# Editing a minibinder against a *Klebsiella* chemotaxis protein

The target was the methyl-accepting chemotaxis protein of *Klebsiella pneumoniae*, possibly just one domain of it.

Target sequence: GEAVEQGQRVIGLSLTGLHALVGEVQQNAQMIEKLAEESATIGGVLTVIRSIADQTNLLALNAAIEAARAGEAGRGFAVVADEVRSLAQRTAGATAEIQTLIAGLQSAAHQSVQGLQHQGTDAVPPGDG

Starting binder sequence: SPEREFESLRRKLTGPGTQEIFERIEDNLVATKEALDEDDLDDAEEFLEEIADDYEEFLEELA

Here is the predicted structure of the unmutated complex.
Amino acid sequence: GEAVEQGQRVIGLSLTGLHALVGEVQQNAQMIEKLAEESATIGGVLTVIRSIADQTNLLALNAAIEAARAGEAGRGFAVVADEVRSLAQRTAGATAEIQTLIAGLQSAAHQSVQGLQHQGTDAVPPGDG
Amino acid sequence: SPEREFESLRRKLTGPGTQEIFERIEDNLVATKEALDEDDLDDAEEFLEEIADDYEEFLEELA
Repeated sequence: GEAVEQGQRVIGLSLTGLHALVGEVQQNAQMIEKLAEESATIGGVLTVIRSIADQTNLLALNAAIEAARAGEAGRGFAVVADEVRSLAQRTAGATAEIQTLIAGLQSAAHQSVQGLQHQGTDAVPPGDG
Repeated sequence: SPEREFESLRRKLTGPGTQEIFERIEDNLVATKEALDEDDLDDAEEFLEEIADDYEEFLEELA
């Protein structure tokens, strides 16, 4: 009868809503996976930069030692060596800060996916029983 | 916006500008090492100044 047809329409609308929610959860999961891939790429670049900065720091230290051995003739060289060392150390620090920022973004994104999954399951009424 | 900040960092770090800066730094590290091996402190100083300029350029690009 009419009551059964109305009940079927309400059930159909509810199923459509559930499918839309599942679709939204799947899209969020795909965005998180893409973020993870891009973060890995940035992480690789930061590792190379850090390695070069570490090499720079060691070379600048050696240069400062050679400047000291040269006495008066090495005074200008020593100033530049100290400047290069400072810049390399600041660069290593900046890359470490960026790595921490990226890790925080990844963690926040992962927690958002977990929260959406819990809200999705909590929003579905418990079965009759 | 964390998403906009992340995208900005990605473009800066993976772009050709950063690659070119660090390729120059690597070349000048080799040149500095060779100059030091030859006791040519004037050349070593010049190459270190170029390295300093490149690091400053990178740090400014990040800001």

All structures and changes in binding described here were predicted by computer, not measured at the bench.

## The binder's first and second helices

The first design carried p.Phe6Glu in helix 1, and its predicted affinity was lower than that of the starting binder, which remained the template (the leading design, to which each new edit was applied). Phe6 had rested against the target's Leu35, Glu38, Ser39, Ile42, Ile102 and Leu105. Glutamate kept only Leu35 and a hydrogen bond to Ser39, while binder Arg10 gained a salt bridge to target Glu38. These polar gains apparently could not replace a ring covering a largely hydrophobic patch.

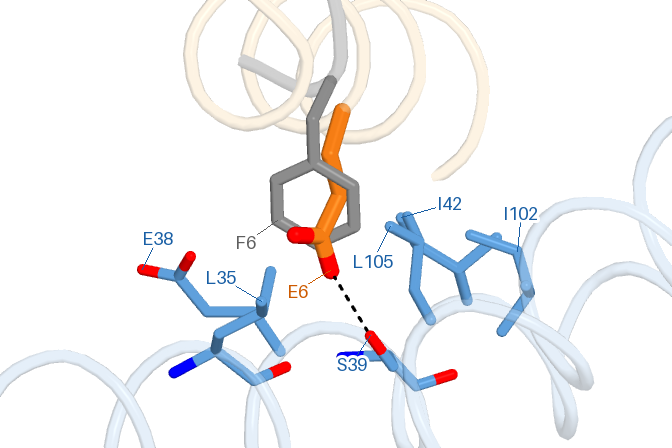
The p.Phe6Glu edit, with the old side chain in gray, the new one in orange, and target residues including Leu35, Ser39 and Ile42 in blue. The close-ups each come from a single predicted structure, whose polar contacts are dashed; only those that persist from model to model count as bonds in the text.

Near the start of the same helix, p.Glu3Asp was predicted to be neutral and was not kept. Glu3 had only grazed target Met31, and the shorter aspartate made no lasting contact, so there was probably little to lose.

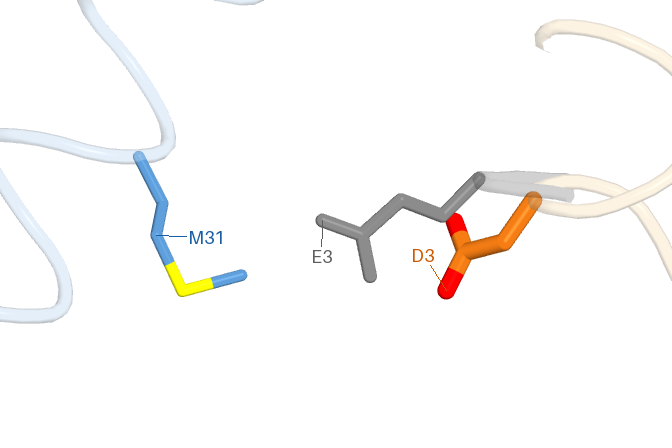
The p.Glu3Asp edit beside target Met31.

In helix 2, p.Ile25Gln was predicted to be deleterious. Ile25 had brushed the target's Ile52 and Thr56, whereas glutamine brushed only Ile52. So small a change in contacts hardly explained the result, although a polar amide may have suited this spot less well than a hydrocarbon.

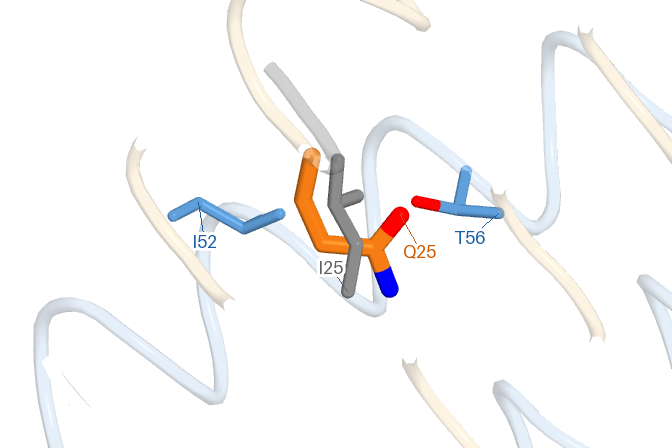
The p.Ile25Gln edit with target Ile52 and Thr56.

Predicted affinity also fell with p.Thr14Phe, in helix 1. Threonine had lain just within reach of target Thr41 and Val45. The ring pressed against both and against Ile42, but binder Arg10 lost its own contact with Ile42. The added bulk may have displaced a useful neighbour.

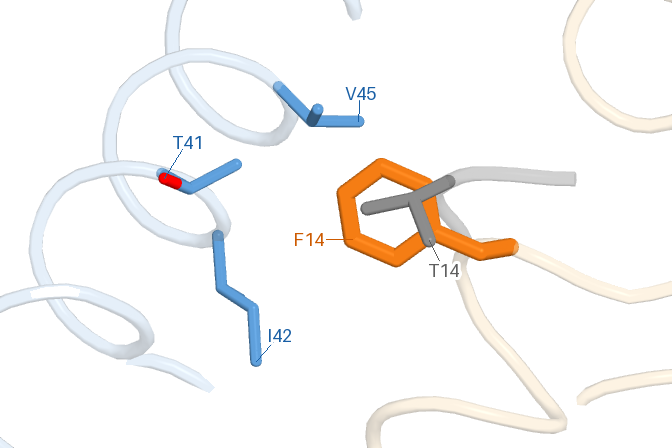
The p.Thr14Phe edit with target Thr41, Ile42 and Val45.

The edit p.Arg10Tyr was predicted to be beneficial, and this design became the template. Arg10 had lain against target Glu38 and Ile42, and tyrosine kept both while adding Thr41. A broad, fairly rigid ring plausibly covered this partly polar surface better than a flexible chain did.

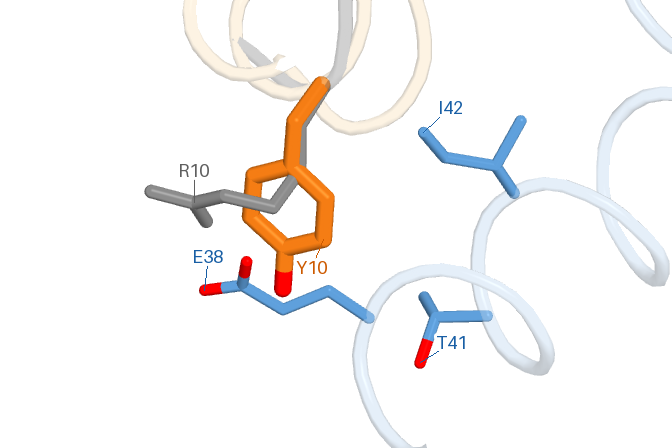
The p.Arg10Tyr edit with target Glu38, Thr41 and Ile42.

With p.Phe22Tyr, in helix 2, predicted affinity was lower than the new template's. Both rings sat against target Ile49 and Ile52, so the contacts offered no direct explanation. One possibility was the cost of placing a hydroxyl, which prefers water or a hydrogen-bond partner, in nonpolar surroundings.

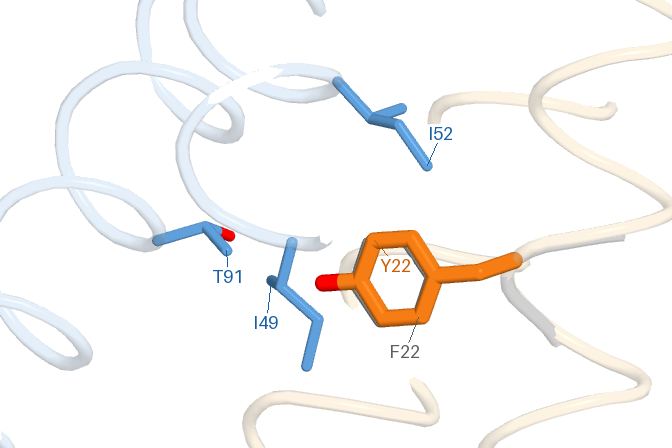
The p.Phe22Tyr edit with target Ile49, Ile52 and Thr91.

## Helix 3 and the surface around target Phe77 and Val84

The edit p.Ile51Phe was predicted to be strongly deleterious. Ile51 had made only glancing contact with target Thr56 and Val84, yet with phenylalanine the binder could no longer be placed reliably on the target. The ring may have been too large for the space, or may have disturbed the binder's own core. A lightly contacting residue was evidently not always free to change.

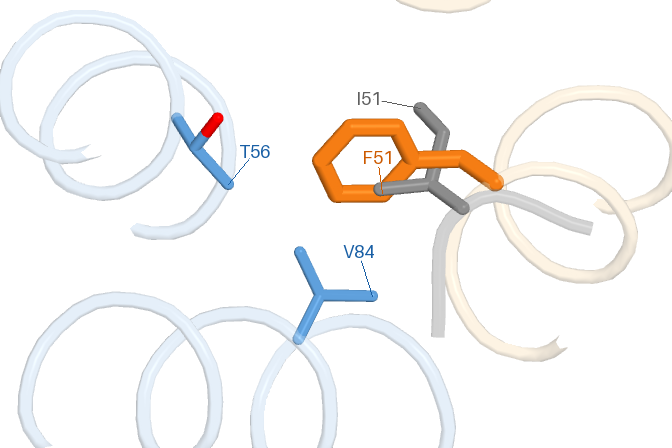
The p.Ile51Phe edit with target Thr56 and Val84.

Earlier in helix 3, p.Glu45Val lowered predicted affinity. Glu45 had lain across target Phe77 and Val80, as the methylene groups of a charged side chain can do. The shorter valine reached only Phe77. It also favors helices less than glutamate, which may have contributed.

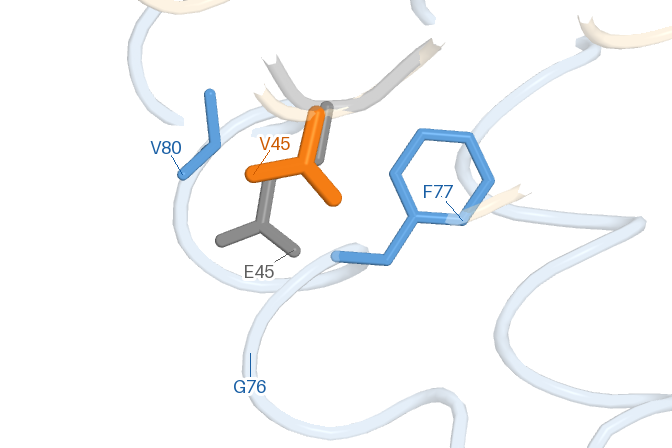
The p.Glu45Val edit with target Gly76, Phe77 and Val80.

The next design combined p.Tyr10Ala, p.Leu29Ile and p.Glu45Tyr, which together were predicted to be deleterious. Ala10 kept target Ile42 but gave up Glu38 and Thr41. In helix 2, Ile29 met target Thr56 and Leu59 just as leucine had. Tyr45 added target Gly76 to Phe77 and Val80, and binder Leu48 also reached Val80. The losses at position 10 were a plausible cause, but no edit could be judged separately.

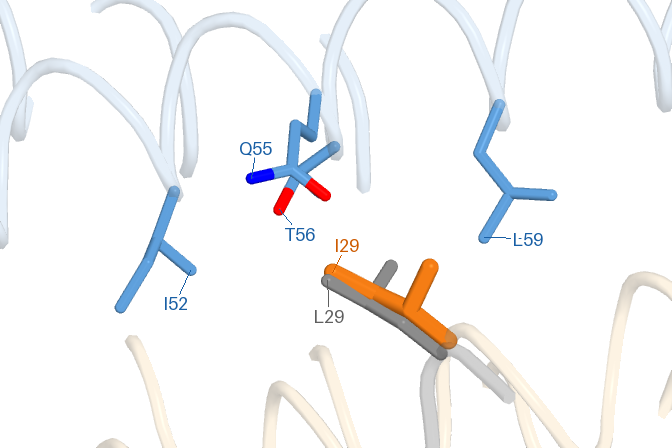
The p.Leu29Ile edit with target Ile52, Gln55, Thr56 and Leu59.

## Helix 1 and the target's Glu38 to Leu46 stretch

Predicted affinity was far lower with p.Leu13Glu. Leu13 had nestled against target Leu46 and Ile98, and its replacement left no dependable model of the complex. Burying a carboxylate among hydrocarbon side chains strips away its water without offering a partner, a likely reason for the result.

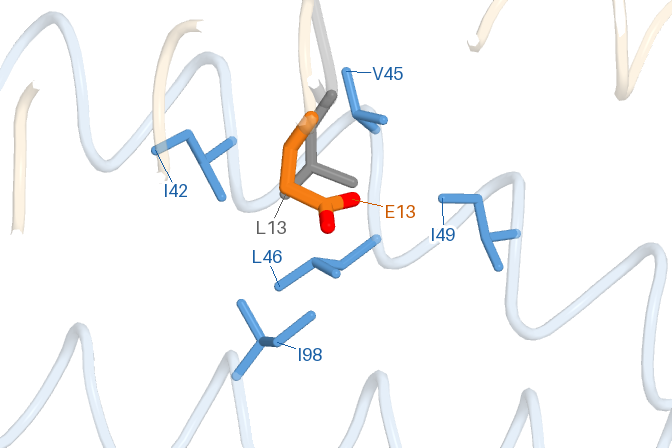
The p.Leu13Glu edit with target residues including Ile42, Leu46 and Ile98.

A design with p.Phe6Ser, p.Lys33Pro and p.Glu56Thr was predicted to be strongly deleterious. Ser6 lost target Ile102 and Leu105 and merely skimmed the rest of the phenylalanine's patch. Pro33 sat closer against target Leu59 than lysine had, but proline tends to disrupt a helix, and nearby binder Leu36 lost target Ala63 and Glu66. Thr56 in the binder removed a like-charge pairing with target Glu83 but loosened the contact with Leu87. Any of these edits could have contributed.

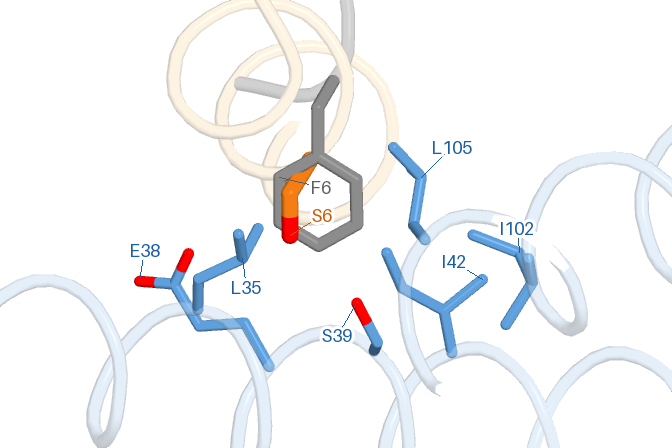
The p.Phe6Ser edit with target residues including Leu35, Ile42, Ile102 and Leu105.

On its own, p.Tyr10Glu brought a large drop in predicted affinity. Glutamate still touched target Glu38 and Ile42, but it lost Thr41 and set a negative charge beside that of Glu38. Since arginine had also lacked the Thr41 contact, repulsion seemed the likelier reason for so large a penalty.

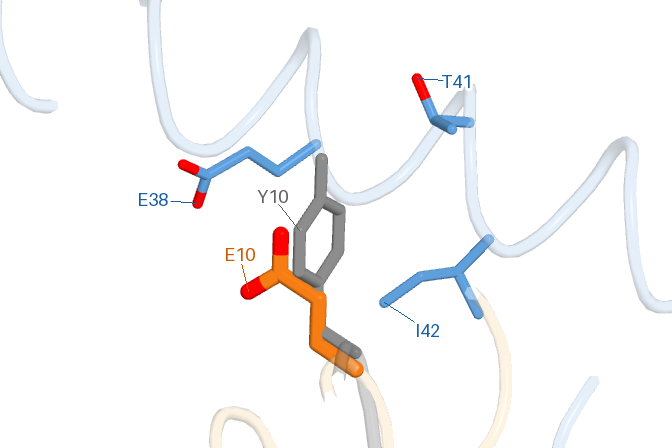
The p.Tyr10Glu edit with target Glu38, Thr41 and Ile42.

## The loop near target Glu66 and the surface around target Ile98

In the loop between helices 2 and 3, p.Asp39His was predicted to be neutral, so the template stayed as it was. Asp39 had been close to the similarly charged target Glu66, which histidine only grazed. Removing this pairing brought no evident gain, perhaps because water screened the charges at the edge of the interface.

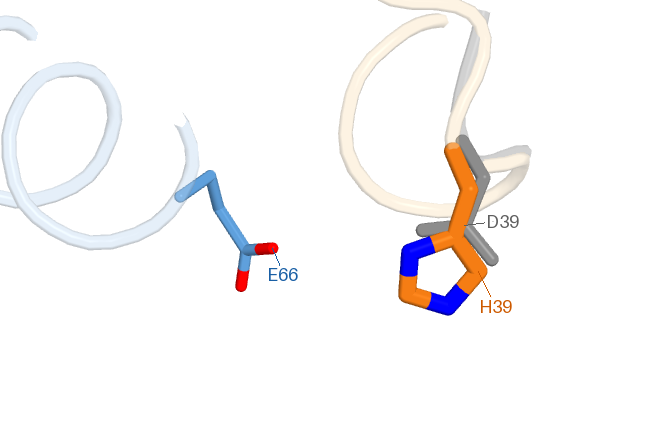
The p.Asp39His edit beside target Glu66.

Late in helix 3, p.Leu59Gln was predicted to be strongly deleterious. The binder's leucine had rested on target Arg90 and Thr91. Glutamine made only faint contact with these and Leu87, and binder Leu62 lost target Ile98. Leucine probably anchored this end of the helix against the nonpolar parts of otherwise polar residues.

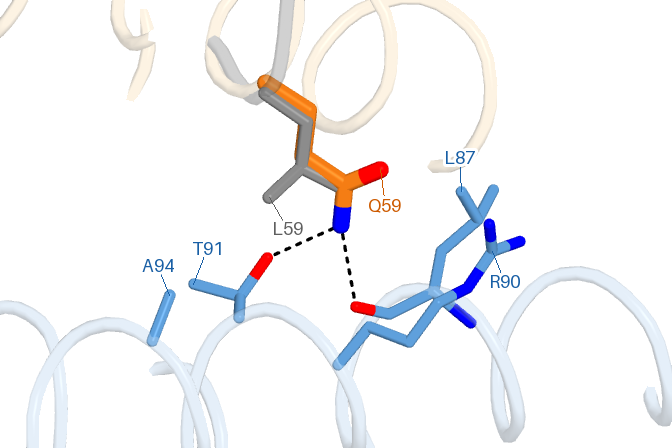
The p.Leu59Gln edit with target Leu87, Arg90, Thr91 and Ala94.

Back in helix 1, p.Leu13Phe left predicted affinity far lower. The ring kept target Leu46 and Ile98 and added Ile42, Val45 and Ile49. Elsewhere, binder Phe6 gained target Ser39 and Lys33 gained target Leu59, but binder Leu9 lost Ile98. The ring may have wedged the helix out of its preferred position. Together with the glutamate result, this suggested that the site needed both hydrophobicity and the size of leucine.

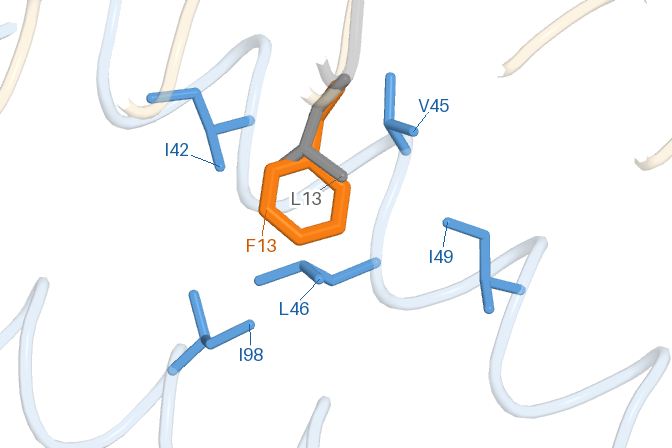
The p.Leu13Phe edit with target Ile42, Val45, Leu46, Ile49 and Ile98.

## Contacts along the target's Leu35 to Val80 stretch

The combination of p.Tyr10Arg, p.Leu41Phe and p.Glu61Leu was predicted to be beneficial, and all three edits passed into the template. The restored Arg10 touched target Glu38 and Ile42 but not Thr41. At the start of helix 3, Phe41 kept leucine's contact with target Phe77 and added Glu66, which binder Leu36 lost. Position 61 had no persistent target contact before or after. Because arginine alone had been less favorable than tyrosine, the gain probably came from the other edits. Wider coverage by Phe41 and an indirect effect of Leu61 could not be told apart.

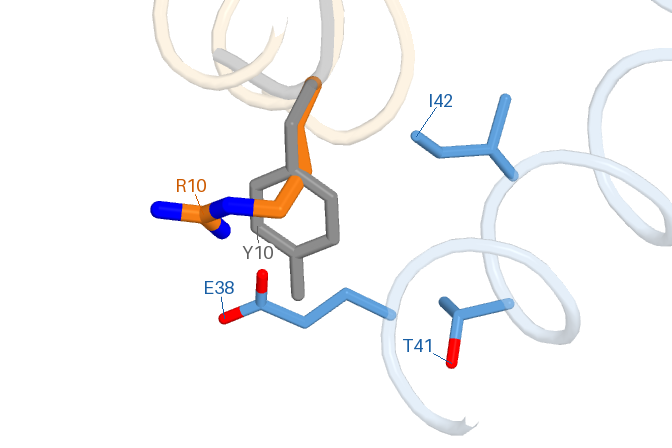
The p.Tyr10Arg edit with target Glu38, Thr41 and Ile42.

Against this template, p.Phe6Tyr was predicted to be strongly deleterious. Tyrosine kept target Leu35, Ile42 and Leu105 and formed hydrogen bonds to Glu38 and the backbone of Ser39, but it lost Ile102. Accommodating the hydroxyl may have pulled the ring out of its hydrophobic seat. As with glutamate here, new hydrogen bonds did not make up for it.

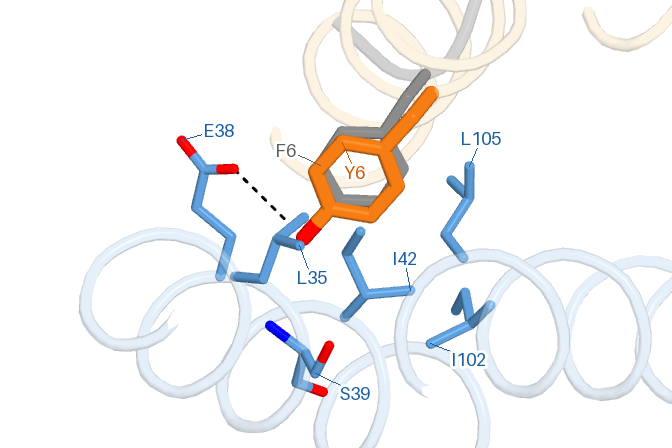
The p.Phe6Tyr edit with target residues including Glu38, Ser39 and Ile102.

Predicted affinity dropped sharply with p.Glu45Leu in helix 3. Leucine met target Phe77 and Val80 just as glutamate had, and binder Glu7 was no longer near the like charge of target Glu38. Neither observation accounted for the drop. It did suggest that valine's shorter reach had not been the whole story, and that glutamate's charge or polarity mattered.

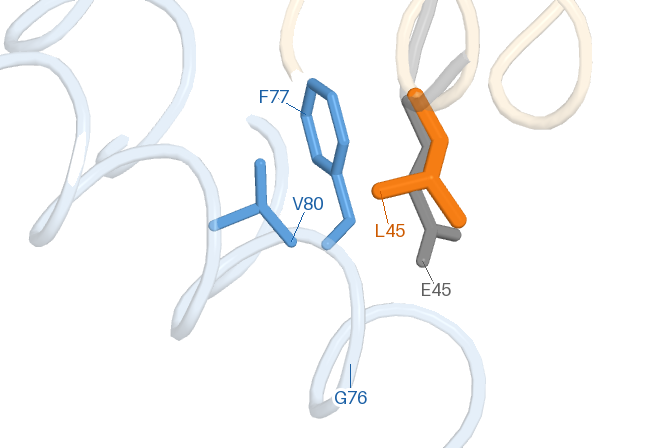
The p.Glu45Leu edit with target Gly76, Phe77 and Val80.

In helix 2, p.Leu29Lys raised predicted affinity and was kept. Leu29 had contacted target Thr56 and Leu59. Lysine gave up Thr56, kept Leu59, and both lay along Gln55 and hydrogen-bonded to it. In helix 3, binder Ala52 gained target Glu83 and Tyr55 gained target Ala53. Lysine probably suited this boundary because its hydrocarbon stem could cover a leucine while its amino group reached a polar partner.

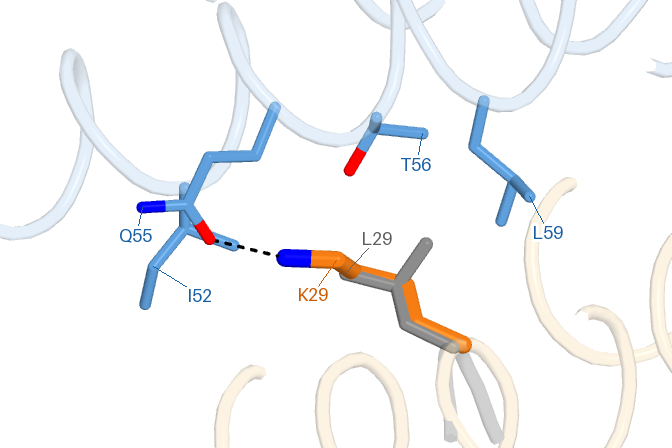
The p.Leu29Lys edit with target Ile52, Gln55, Thr56 and Leu59.

## The whole interface

That last template was the best design overall, with a confidently modelled interface and much higher predicted affinity than the starting binder. It differed from the start by p.Leu29Lys, p.Leu41Phe and p.Glu61Leu, position 10 having returned to arginine.

Final binder sequence: SPEREFESLRRKLTGPGTQEIFERIEDNKVATKEALDEDDFDDAEEFLEEIADDYEEFLELLA

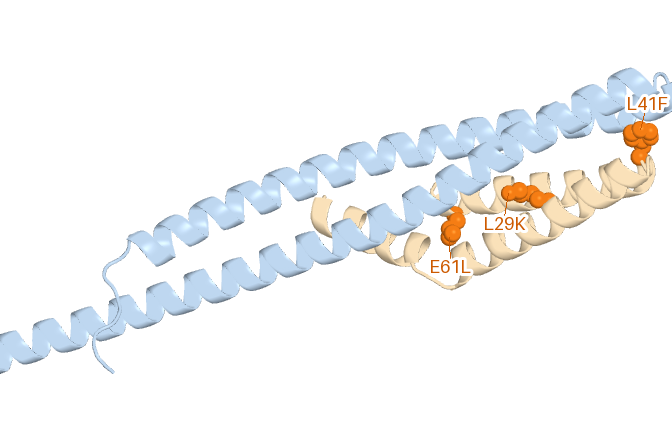
The final complex, with the target in pale blue, the binder in pale orange, and side chains that differ from the start as orange spheres.

The predictions favored closely fitted hydrophobic side chains along the target's helices. In binder helix 1, that meant phenylalanine at position 6 for the target's Leu35, Ile42, Ile102 and Leu105, and leucine at 13 for Leu46. Position 10, beside target Glu38, did best with tyrosine in single edits and accepted arginine, but not glutamate.

In helix 2, the predictions favored phenylalanine at 22 against target Ile49 and Ile52, isoleucine at 25, and lysine at 29 spanning target Leu59 and Gln55. In helix 3, they favored glutamate at 45, isoleucine at 51 and leucine at 59, with Phe41 and Leu61 supported only as a pair. Binder Leu36, Leu48, Tyr55 and Phe58 also carried the modelled interface, including a hydrogen bond from Tyr55 to target Thr56, but were never edited. Peripheral positions 3 and 39 tolerated the changes tried.

The edits to avoid, by these predictions, were charges or amides in place of the hydrophobic anchors, hydroxyls on the rings at 6 and 22, larger rings at 13, 14 and 51, and aliphatic replacements for Glu45. Extra contacts and hydrogen bonds were no guarantee of higher predicted affinity, particularly when they cost an existing hydrophobic contact.